# Mutations in a minibinder against a Mesoplasma Fe-S cluster assembly protein

The target was the SUF system NifU family Fe-S cluster assembly protein from Mesoplasma.

Target sequence: MTRDMKHDRQLLMDHYTKPENKGFNPNQKGYQKRLKSDSCADELTIQILSHDNVIDEIKFEGSACVIATSSFDLLINLLKGKNYTEAMDLLTTYEDMIQTGNINEEKLQDLVIFSNVHKQKNRWKCAQLGANGVIEFINSENIEK

Starting binder sequence: SMSEKEIYEMLQEMLDSLLEKMGVILSEGQKKRIVDIVFKEYLKNGLDDDDILDAFHKLIKQV

Predicted starting complex, target first:
Amino acid sequence: MTRDMKHDRQLLMDHYTKPENKGFNPNQKGYQKRLKSDSCADELTIQILSHDNVIDEIKFEGSACVIATSSFDLLINLLKGKNYTEAMDLLTTYEDMIQTGNINEEKLQDLVIFSNVHKQKNRWKCAQLGANGVIEFINSENIEK
Amino acid sequence: SMSEKEIYEMLQEMLDSLLEKMGVILSEGQKKRIVDIVFKEYLKNGLDDDDILDAFHKLIKQV
């Protein structure tokens, strides 16, 4: 199926204006961390709930640009329910696309709308802000076990 | 490739869609001013959709 530029714009707008994963779960603490970008004024705080090396839920709060917000919201939708090995594979595949433009649509699905980010290095940190936060979480979990 | 007219109409449609999703109402004059600014930037530097939306959002906040 050929991607429709109008459909891609709507995905971008929807996940920026009404992200599905914005707003912390108030009933559970989970892992929480404030993330900062050197490239822009983006500030996100993430909340990750997990059990038995499975990501149950990722939420975020804060203020960020379109790329940082919409890409992370879409990425979270793919990460939920994955074990840490599967999540890391997805995260590294996503970051490879951001840095090189390599597209794996089977794995990345709607995230491929961000493939052109690779052409502008000043946007890489914003596009990877949330992803790097999740990678850091997984690495910290592996060290503590 | 897109003509300048097609680019301008695309920007108008993107702004209208963004305003609708944000629940923001602007006058036709306010919308024209915002589109004109982003249109000049688009012609000068080229903009991807995320750049256009970031620019629109910043300008909407300034109205």
């Amino acid at each position: 199926m050929t991607r429709d530029m109008k459909h891609d714009r709507q995905l971008l707008m929807d996940h920026y204006t009404k992200p599905e994963n914005k707003g912390f779960n108030p009933n559970q603490k989970g892992y929480q961390k404030r993330l900062k970008s050197d490239s822009c004024a983006d500030e996100l705080t993430i909340q990750i709930l997990s059990h038995d090396n499975v990501i149950d839920e990722i939420k975020f709060e804060g203020s960020a640009c379109v790329i940082a917000t919409s890409s992370f919201d879409l990425l979270i939708n793919l990460l939920k329910g994955k074990n840490y090995t599967e999540a890391m594979d997805l995260l590294t595949t996503y970051e490879d696309m951001i840095q090189t433009g390599n597209i794996n649509e089977e794995k990345l699905q709607d995230l491929v709308i961000f493939s052109n980010v690779h052409k502008q290095k000043n946007r890489w940190k914003c596009a990877q802000l949330g992803a790097n936060g999740v990678i850091e979480f997984i690495n910290s979990e592996n060290i503590e076990k | 490739s897109m003509s300048e007219k097609e680019i301008y109409e695309m920007l108008q449609e993107m702004l209208d869609s963004l305003l609708e999703k944000m629940g923001v109402i602007l006058s036709e004059g306010q919308k024209k001013r915002i589109v004109d600014i982003v249109f000049k930037e688009y012609l000068k530097n080229g903009l991807d959709d995320d750049d256009i939306l970031d620019a629109f959002h910043k300008l909407i906040k300034q109205v």

All structures and binding effects below were computed rather than measured, and may be mistaken.

## D49->S

Binder D49, in helix 3, lay against target R9 and formed a salt bridge with it. Its mutation to serine was predicted to impair binding severely, so the starting design remained the running best. The variant could not be placed reliably on the target. Serine is short and neutral, and the loss of the charge pair probably removed an anchor.

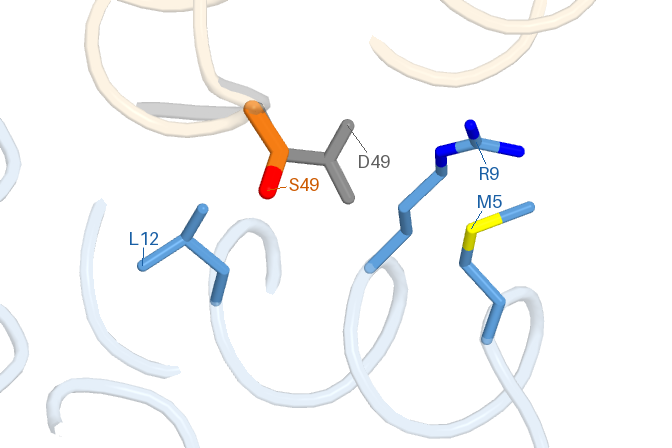
D49->S overlaid on the earlier pose, with the old side chain in gray, the new one in orange, and target M5, R9 and L12 in blue. The close-ups each come from a single predicted structure, whose polar contacts are dashed; only those that persist from model to model count as bonds in the text.

## H57->T

In helix 3, binder H57 rested on target Y16 and hydrogen-bonded to it. Threonine here was expected to enhance affinity, and this design became the running best. T57 still touched Y16, but without the hydrogen bond. The contacts alone did not explain the gain, although a smaller side chain may have fitted more easily beside the ring.

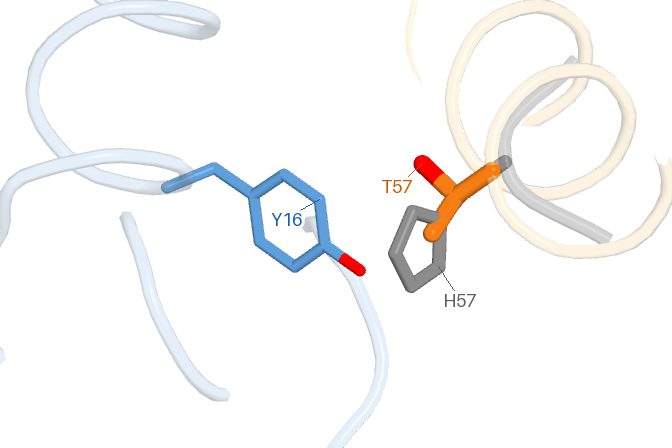
H57->T beside target Y16.

## D51->Q and L53->M

Two helix 3 residues changed together: binder D51, which formed a salt bridge with target R123, and binder L53, which nestled against target L12, M13 and V66. The pair was expected to reduce affinity sharply and was discarded. No dependable bound arrangement emerged. Either the missing charge or the altered hydrophobic fit could have been responsible.

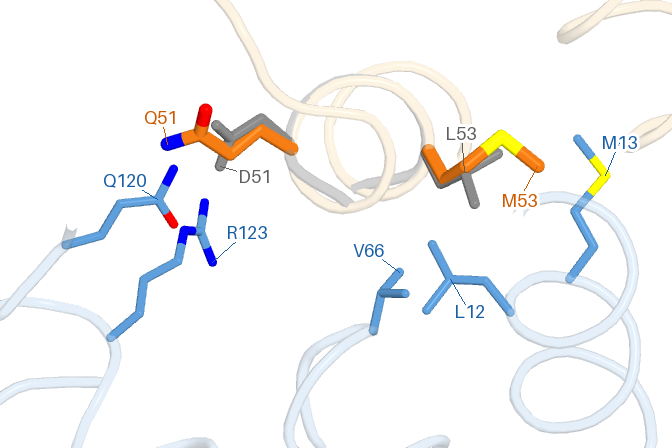
D51->Q and L53->M overlaid on the earlier pose, near target L12, M13, V66 and R123.

## D50->N and D54->S

Binder D50 contacted target V66 and I67 and paired with R123. One turn along helix 3, binder D54 touched target C65 and V66 and hydrogen-bonded to the V66 backbone. Together, the mutations were predicted to impair binding, and neither was kept. N50 retained only I67, while S54 scarcely reached V66. A new hydrogen bond from binder S17 to target Q10 apparently did not offset these losses.

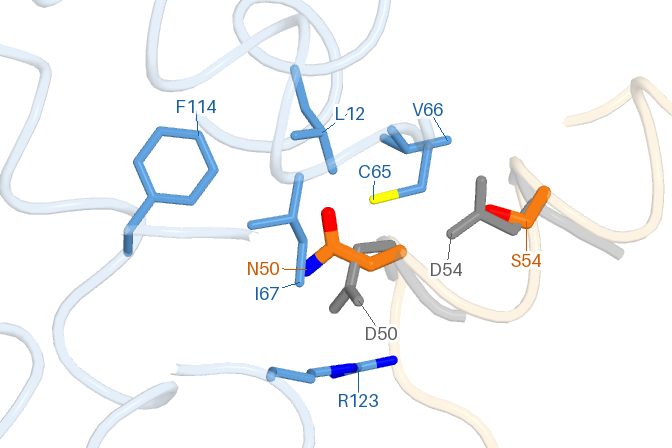
D50->N and D54->S with target C65, V66, I67 and R123.

## D54->V

This design changed only binder D54, the neighbor of target C65 and hydrogen-bond partner of the V66 backbone. Valine was expected to reduce affinity greatly and was dropped. It touched V66 but lost both the hydrogen bond and C65, seemingly offering too little surface in exchange. Its beta-branched shape may also have suited the helix poorly.

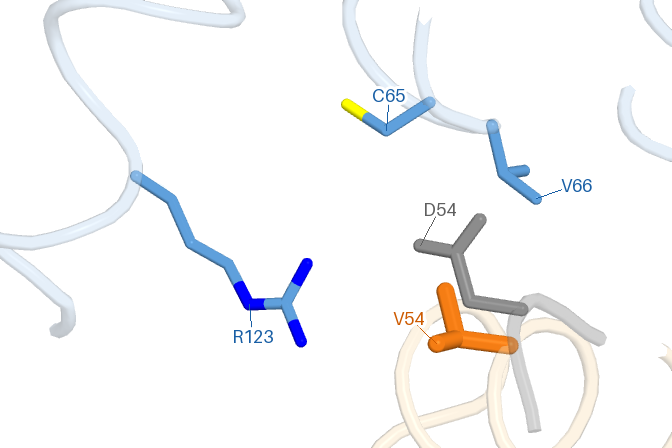
D54->V near target C65, V66 and R123.

## D48->Y

In the running best, the binder's loop residue D48 hydrogen-bonded to target Q120. With tyrosine in its place, predicted binding was essentially unchanged, and D48 was retained. Y48 leaned against Q120 instead, suggesting that this position did not depend on one particular kind of contact.

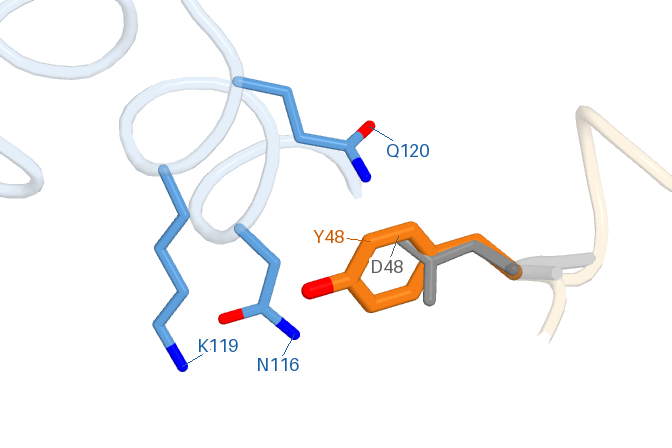
D48->Y with target N116, K119 and Q120.

## D51->N

Binder D51, the salt-bridge partner of target R123, was replaced by its neutral counterpart. The mutation was predicted to impair binding, leaving the running best as it was. N51 still reached R123 through a hydrogen bond. Because aspartate and asparagine are nearly the same size, the charge itself probably mattered.

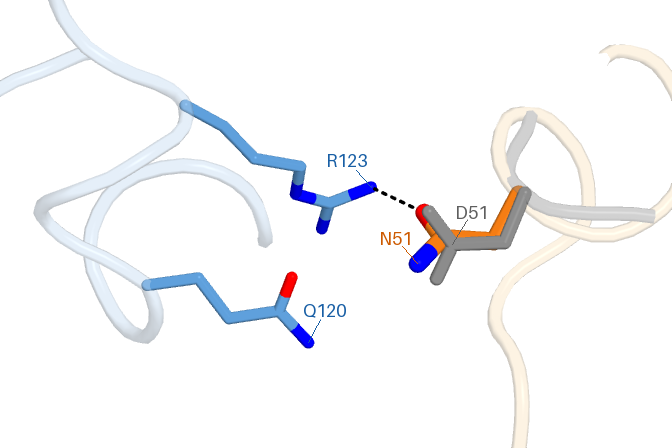
D51->N beside target Q120 and R123.

## L53->A and D54->E

This design shortened binder L53, which contacted target L12, M13 and V66, and lengthened binder D54, which met target C65 and the V66 backbone. A large reduction in affinity was expected, and both mutations were set aside. The binder's position on the target was uncertain. Alanine may have left a hydrophobic gap, and glutamate may have overshot the backbone, but their effects could not be separated.

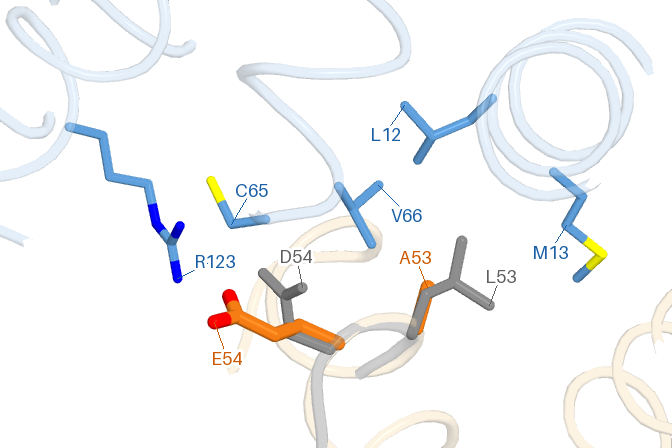
L53->A and D54->E overlaid on the earlier pose, with target L12, M13, C65 and V66.

## E13->Y

Binder E13, in helix 1, only grazed target K6. Tyrosine at this position was predicted to impair binding strongly and was not adopted. The binder was modelled in a different orientation, with Y13 against target L12, I67, Q120 and R123 and hydrogen-bonded to N116. The ring may have favored a competing arrangement, so its new contacts did not simply add to the existing interface.

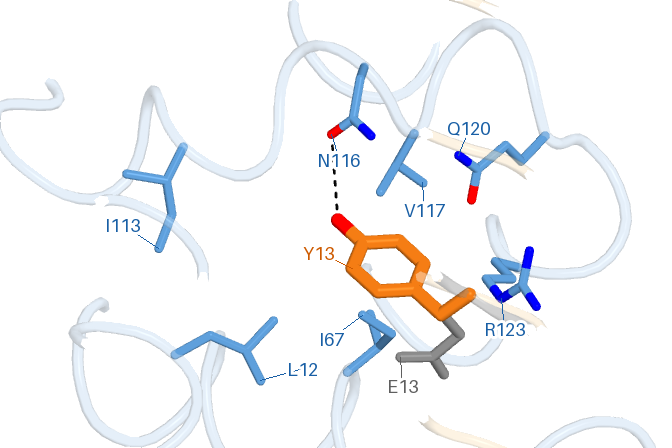
E13->Y with the old binder overlaid on the new pose, among target L12, I67, N116, Q120 and R123.

## L18->F and D54->W

Binder L18, in helix 1, made only glancing contact with target M13 and T17, while binder D54 touched target C65 and bonded to the V66 backbone. The two aromatic replacements were predicted to improve binding, giving a new running best.

F18 settled against target Y16 and T17, and W54 covered C65 and V66 without the hydrogen bond. Binder M22 also reached T17, and binder T57 exchanged its packing against Y16 for a hydrogen bond. Broader nonpolar contact was a plausible cause, although neither mutation could be credited alone.

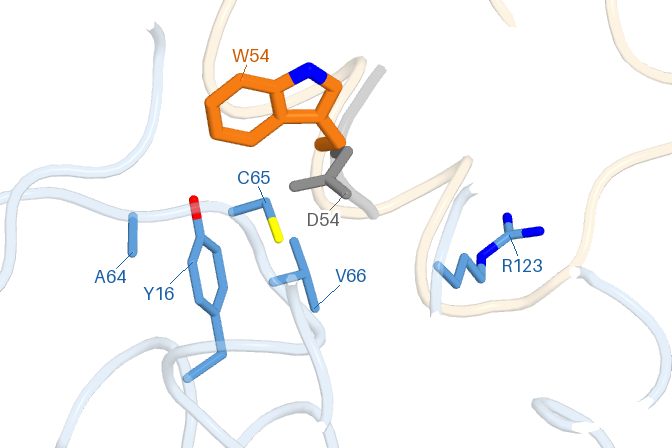
D54->W near target Y16, A64, C65, V66 and R123.

## K21->M and D50->K

Binder K21, in helix 1, touched target M13 and formed a salt bridge with D14. Binder D50 lay against target V66 and I67 and paired with R123. Changing both was expected to reduce affinity substantially, and the design was rejected. M21 contacted target M13, D14 and T17. K50 reached target L12, I67 and F114 and hydrogen-bonded to N116, but brought a positive charge close to R123. That repulsion was a likely cost, though both salt bridges and the bond from binder D48 to target Q120 were also lost.

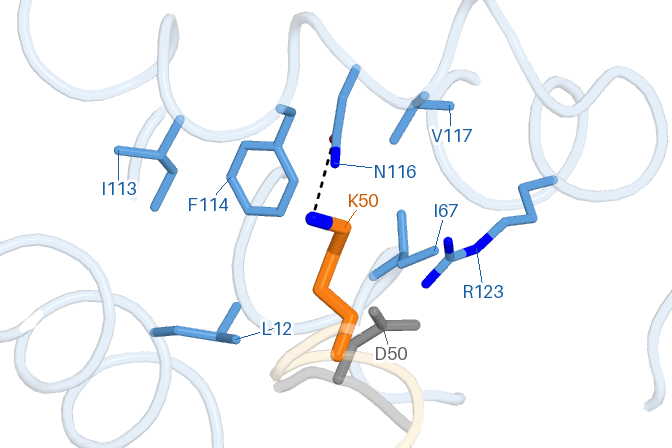
D50->K among target L12, I67, F114, N116 and R123.

## D50->W

Binder D50, with its contacts to target V66, I67 and R123, was next mutated alone. Tryptophan was expected to enhance affinity and joined the running best. W50 kept V66 and I67, extended to target F114, N116 and V117, and hydrogen-bonded to Q120. Filling this largely hydrophobic patch apparently outweighed the lost salt bridge, and the indole, unlike lysine, carried no charge to repel R123.

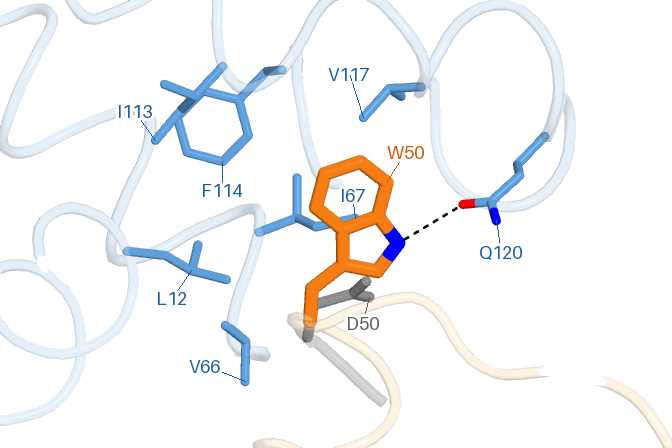
D50->W among target V66, I67, F114, V117 and Q120.

## K21->R and L53->M

Binder K21 now lay along target M13 and T17 and paired with D14, while binder L53 contacted target L12, M13 and V66. These conservative mutations were predicted to leave binding about the same and were not carried forward. Both new residues reproduced the old contacts. The apparent tolerance of M53 pointed toward D51->Q as the problem in the earlier pair, although the surrounding sequence had since changed.

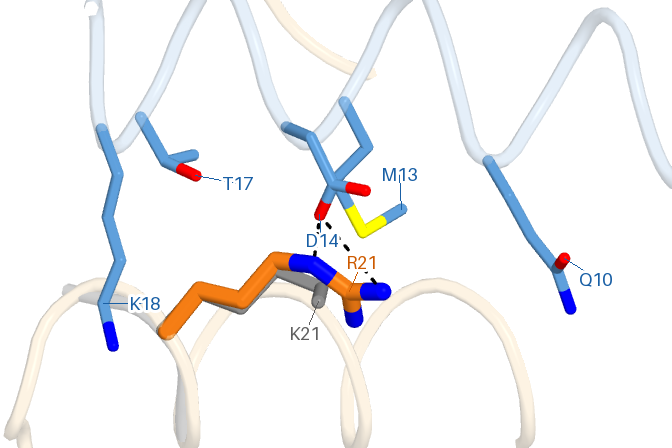
K21->R with target M13, D14 and T17.

## K21->T

Threonine replaced binder K21, whose long side chain spanned target M13, D14 and T17. This was expected to reduce affinity, so lysine stayed. T21 only brushed those residues and target Q10 and K18. It was probably too short to pack against the target helix, and it could not form the salt bridge.

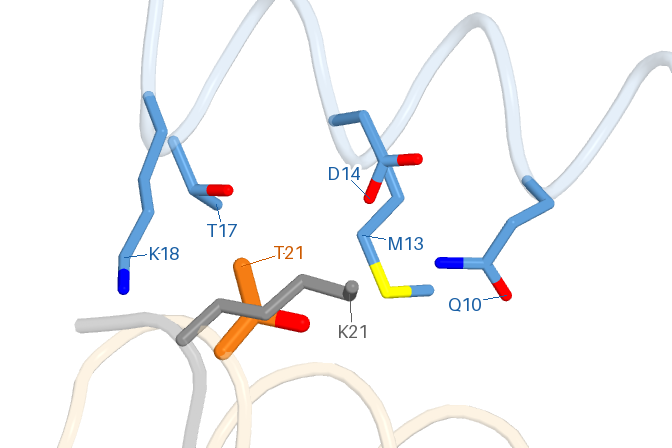
K21->T facing target Q10, M13, D14, T17 and K18.

## D49->R and T57->R

Arginines replaced binder D49, which paired with target R9, and binder T57, which hydrogen-bonded to target Y16. Binding was predicted to be severely impaired, and the running best stood. No trustworthy placement of the binder was obtained. Reversing the charge beside R9 was a likely cause, consistent with D49->S, but a bulky residue at position 57 could also have contributed.

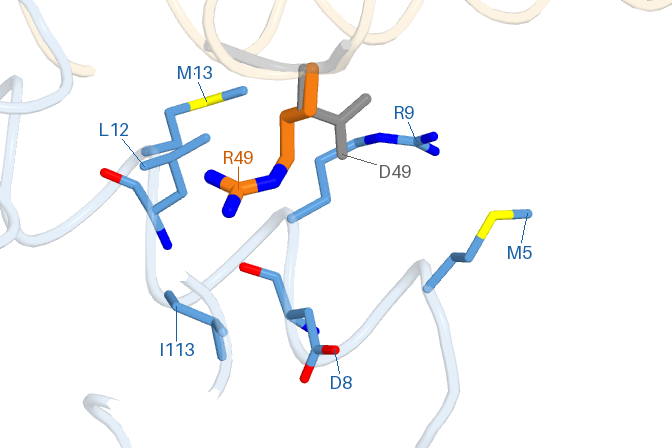
D49->R overlaid on the earlier pose, near target M5, D8, R9 and L12.

## F18->G

The ring of binder F18 rested on target M13, Y16 and T17. Removing it was expected to reduce affinity greatly, and phenylalanine was kept. G18 had only marginal contact with M13, although binder T57 regained its packing against Y16. The ring thus appeared to be an important contact, and glycine may also have destabilized helix 1.

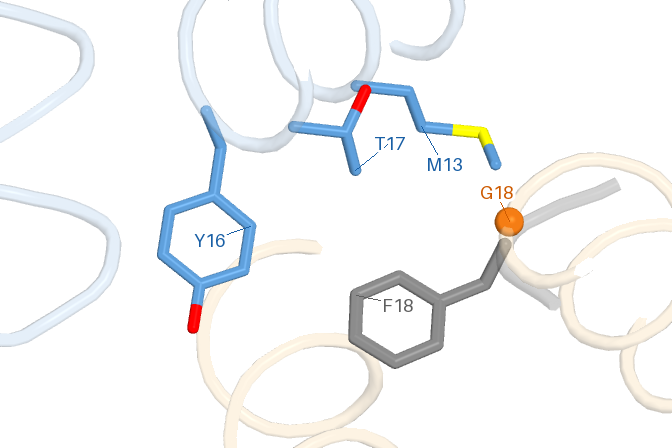
F18->G beside target M13, Y16 and T17.

## K21->L

Binder K21, which packed along target M13 and T17 and paired with D14, was changed to leucine. Little change in affinity was expected, and the running best was retained. L21 preserved the M13 and T17 contacts without the salt bridge. Compared with threonine, this suggested that nonpolar reach mattered more here than charge.

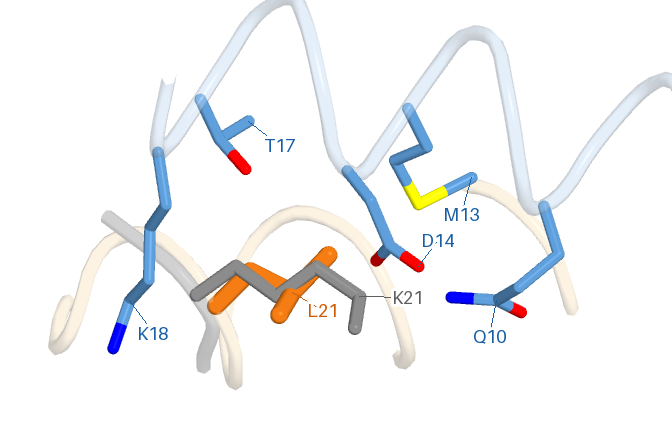
K21->L near target M13, D14 and T17.

## K21->R and W54->D

This design put arginine at binder K21, beside target M13, D14 and T17, and restored aspartate at binder W54, which covered target C65 and V66. The combination was predicted to improve binding and became the running best.

R21 kept the contacts of lysine. D54 touched V66, recovered its backbone hydrogen bond and formed a salt bridge with target R123. Binder M14 gained contact with target M13, and binder D51 took over the hydrogen bond to target Q120 from binder D48. D54 may have supplied the charge pairing given up at position 50, but neither mutation was tested alone in this background.

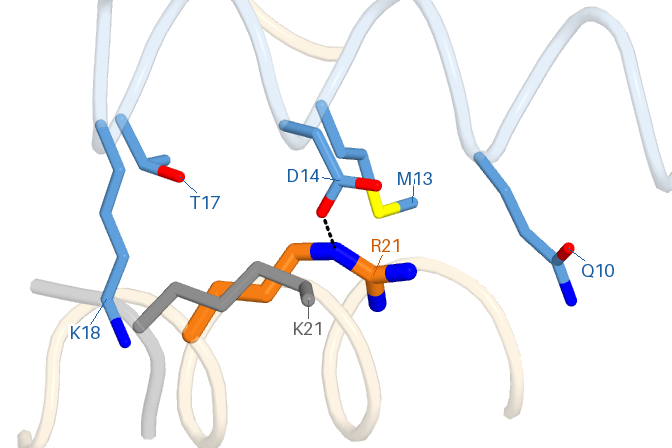
K21->R alongside target Q10, M13, D14, T17 and K18.

## The resulting design and the target's preferences

The best design overall carried L18->F, K21->R, D50->W and H57->T, and was predicted to bind far better than the starting design, with a confidently modelled interface.

Final binder sequence: SMSEKEIYEMLQEMLDSFLERMGVILSEGQKKRIVDIVFKEYLKNGLDDWDILDAFTKLIKQV

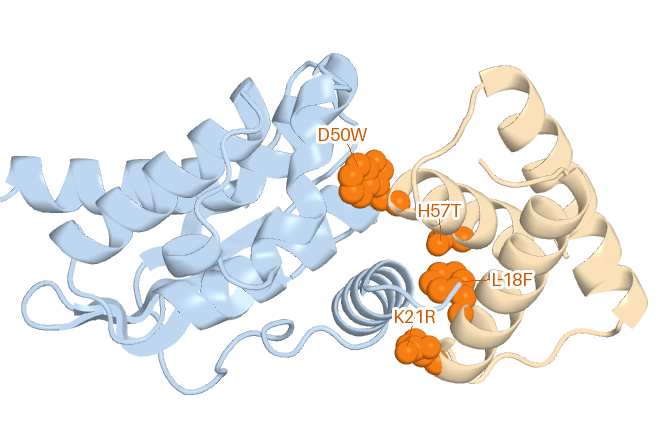
The whole final complex, with the target in pale blue, the binder in pale orange and the side chains that differ from the start as orange spheres.

On binder helix 3, the predictions favored hydrophobic contacts flanked by acidic residues. A large aromatic side chain at position 50 filled the patch around target I67, F114 and V117, while leucine at 53, or possibly methionine, covered target L12, M13 and V66. Aspartate was preferred at 49 for target R9 and at 51 for target R123. At 54, aspartate engaged both R123 and the V66 backbone, although tryptophan was accommodated alongside F18. Threonine was favored over histidine at 57, next to target Y16.

On binder helix 1, the predictions favored an aromatic ring at 18 and a side chain at 21 long enough to lie against target M13 and T17, whether charged or not. Binder M10, M14, S17 and M22 completed this face.

The changes to avoid, by these predictions, were removing the negative charge at binder positions 49 or 51, placing short residues at 18 or 21, and introducing valine at 54 or tyrosine at 13. Positive charges facing target R9 or R123 and alanine at binder position 53 also appeared unfavorable, though each was seen only in a double mutant.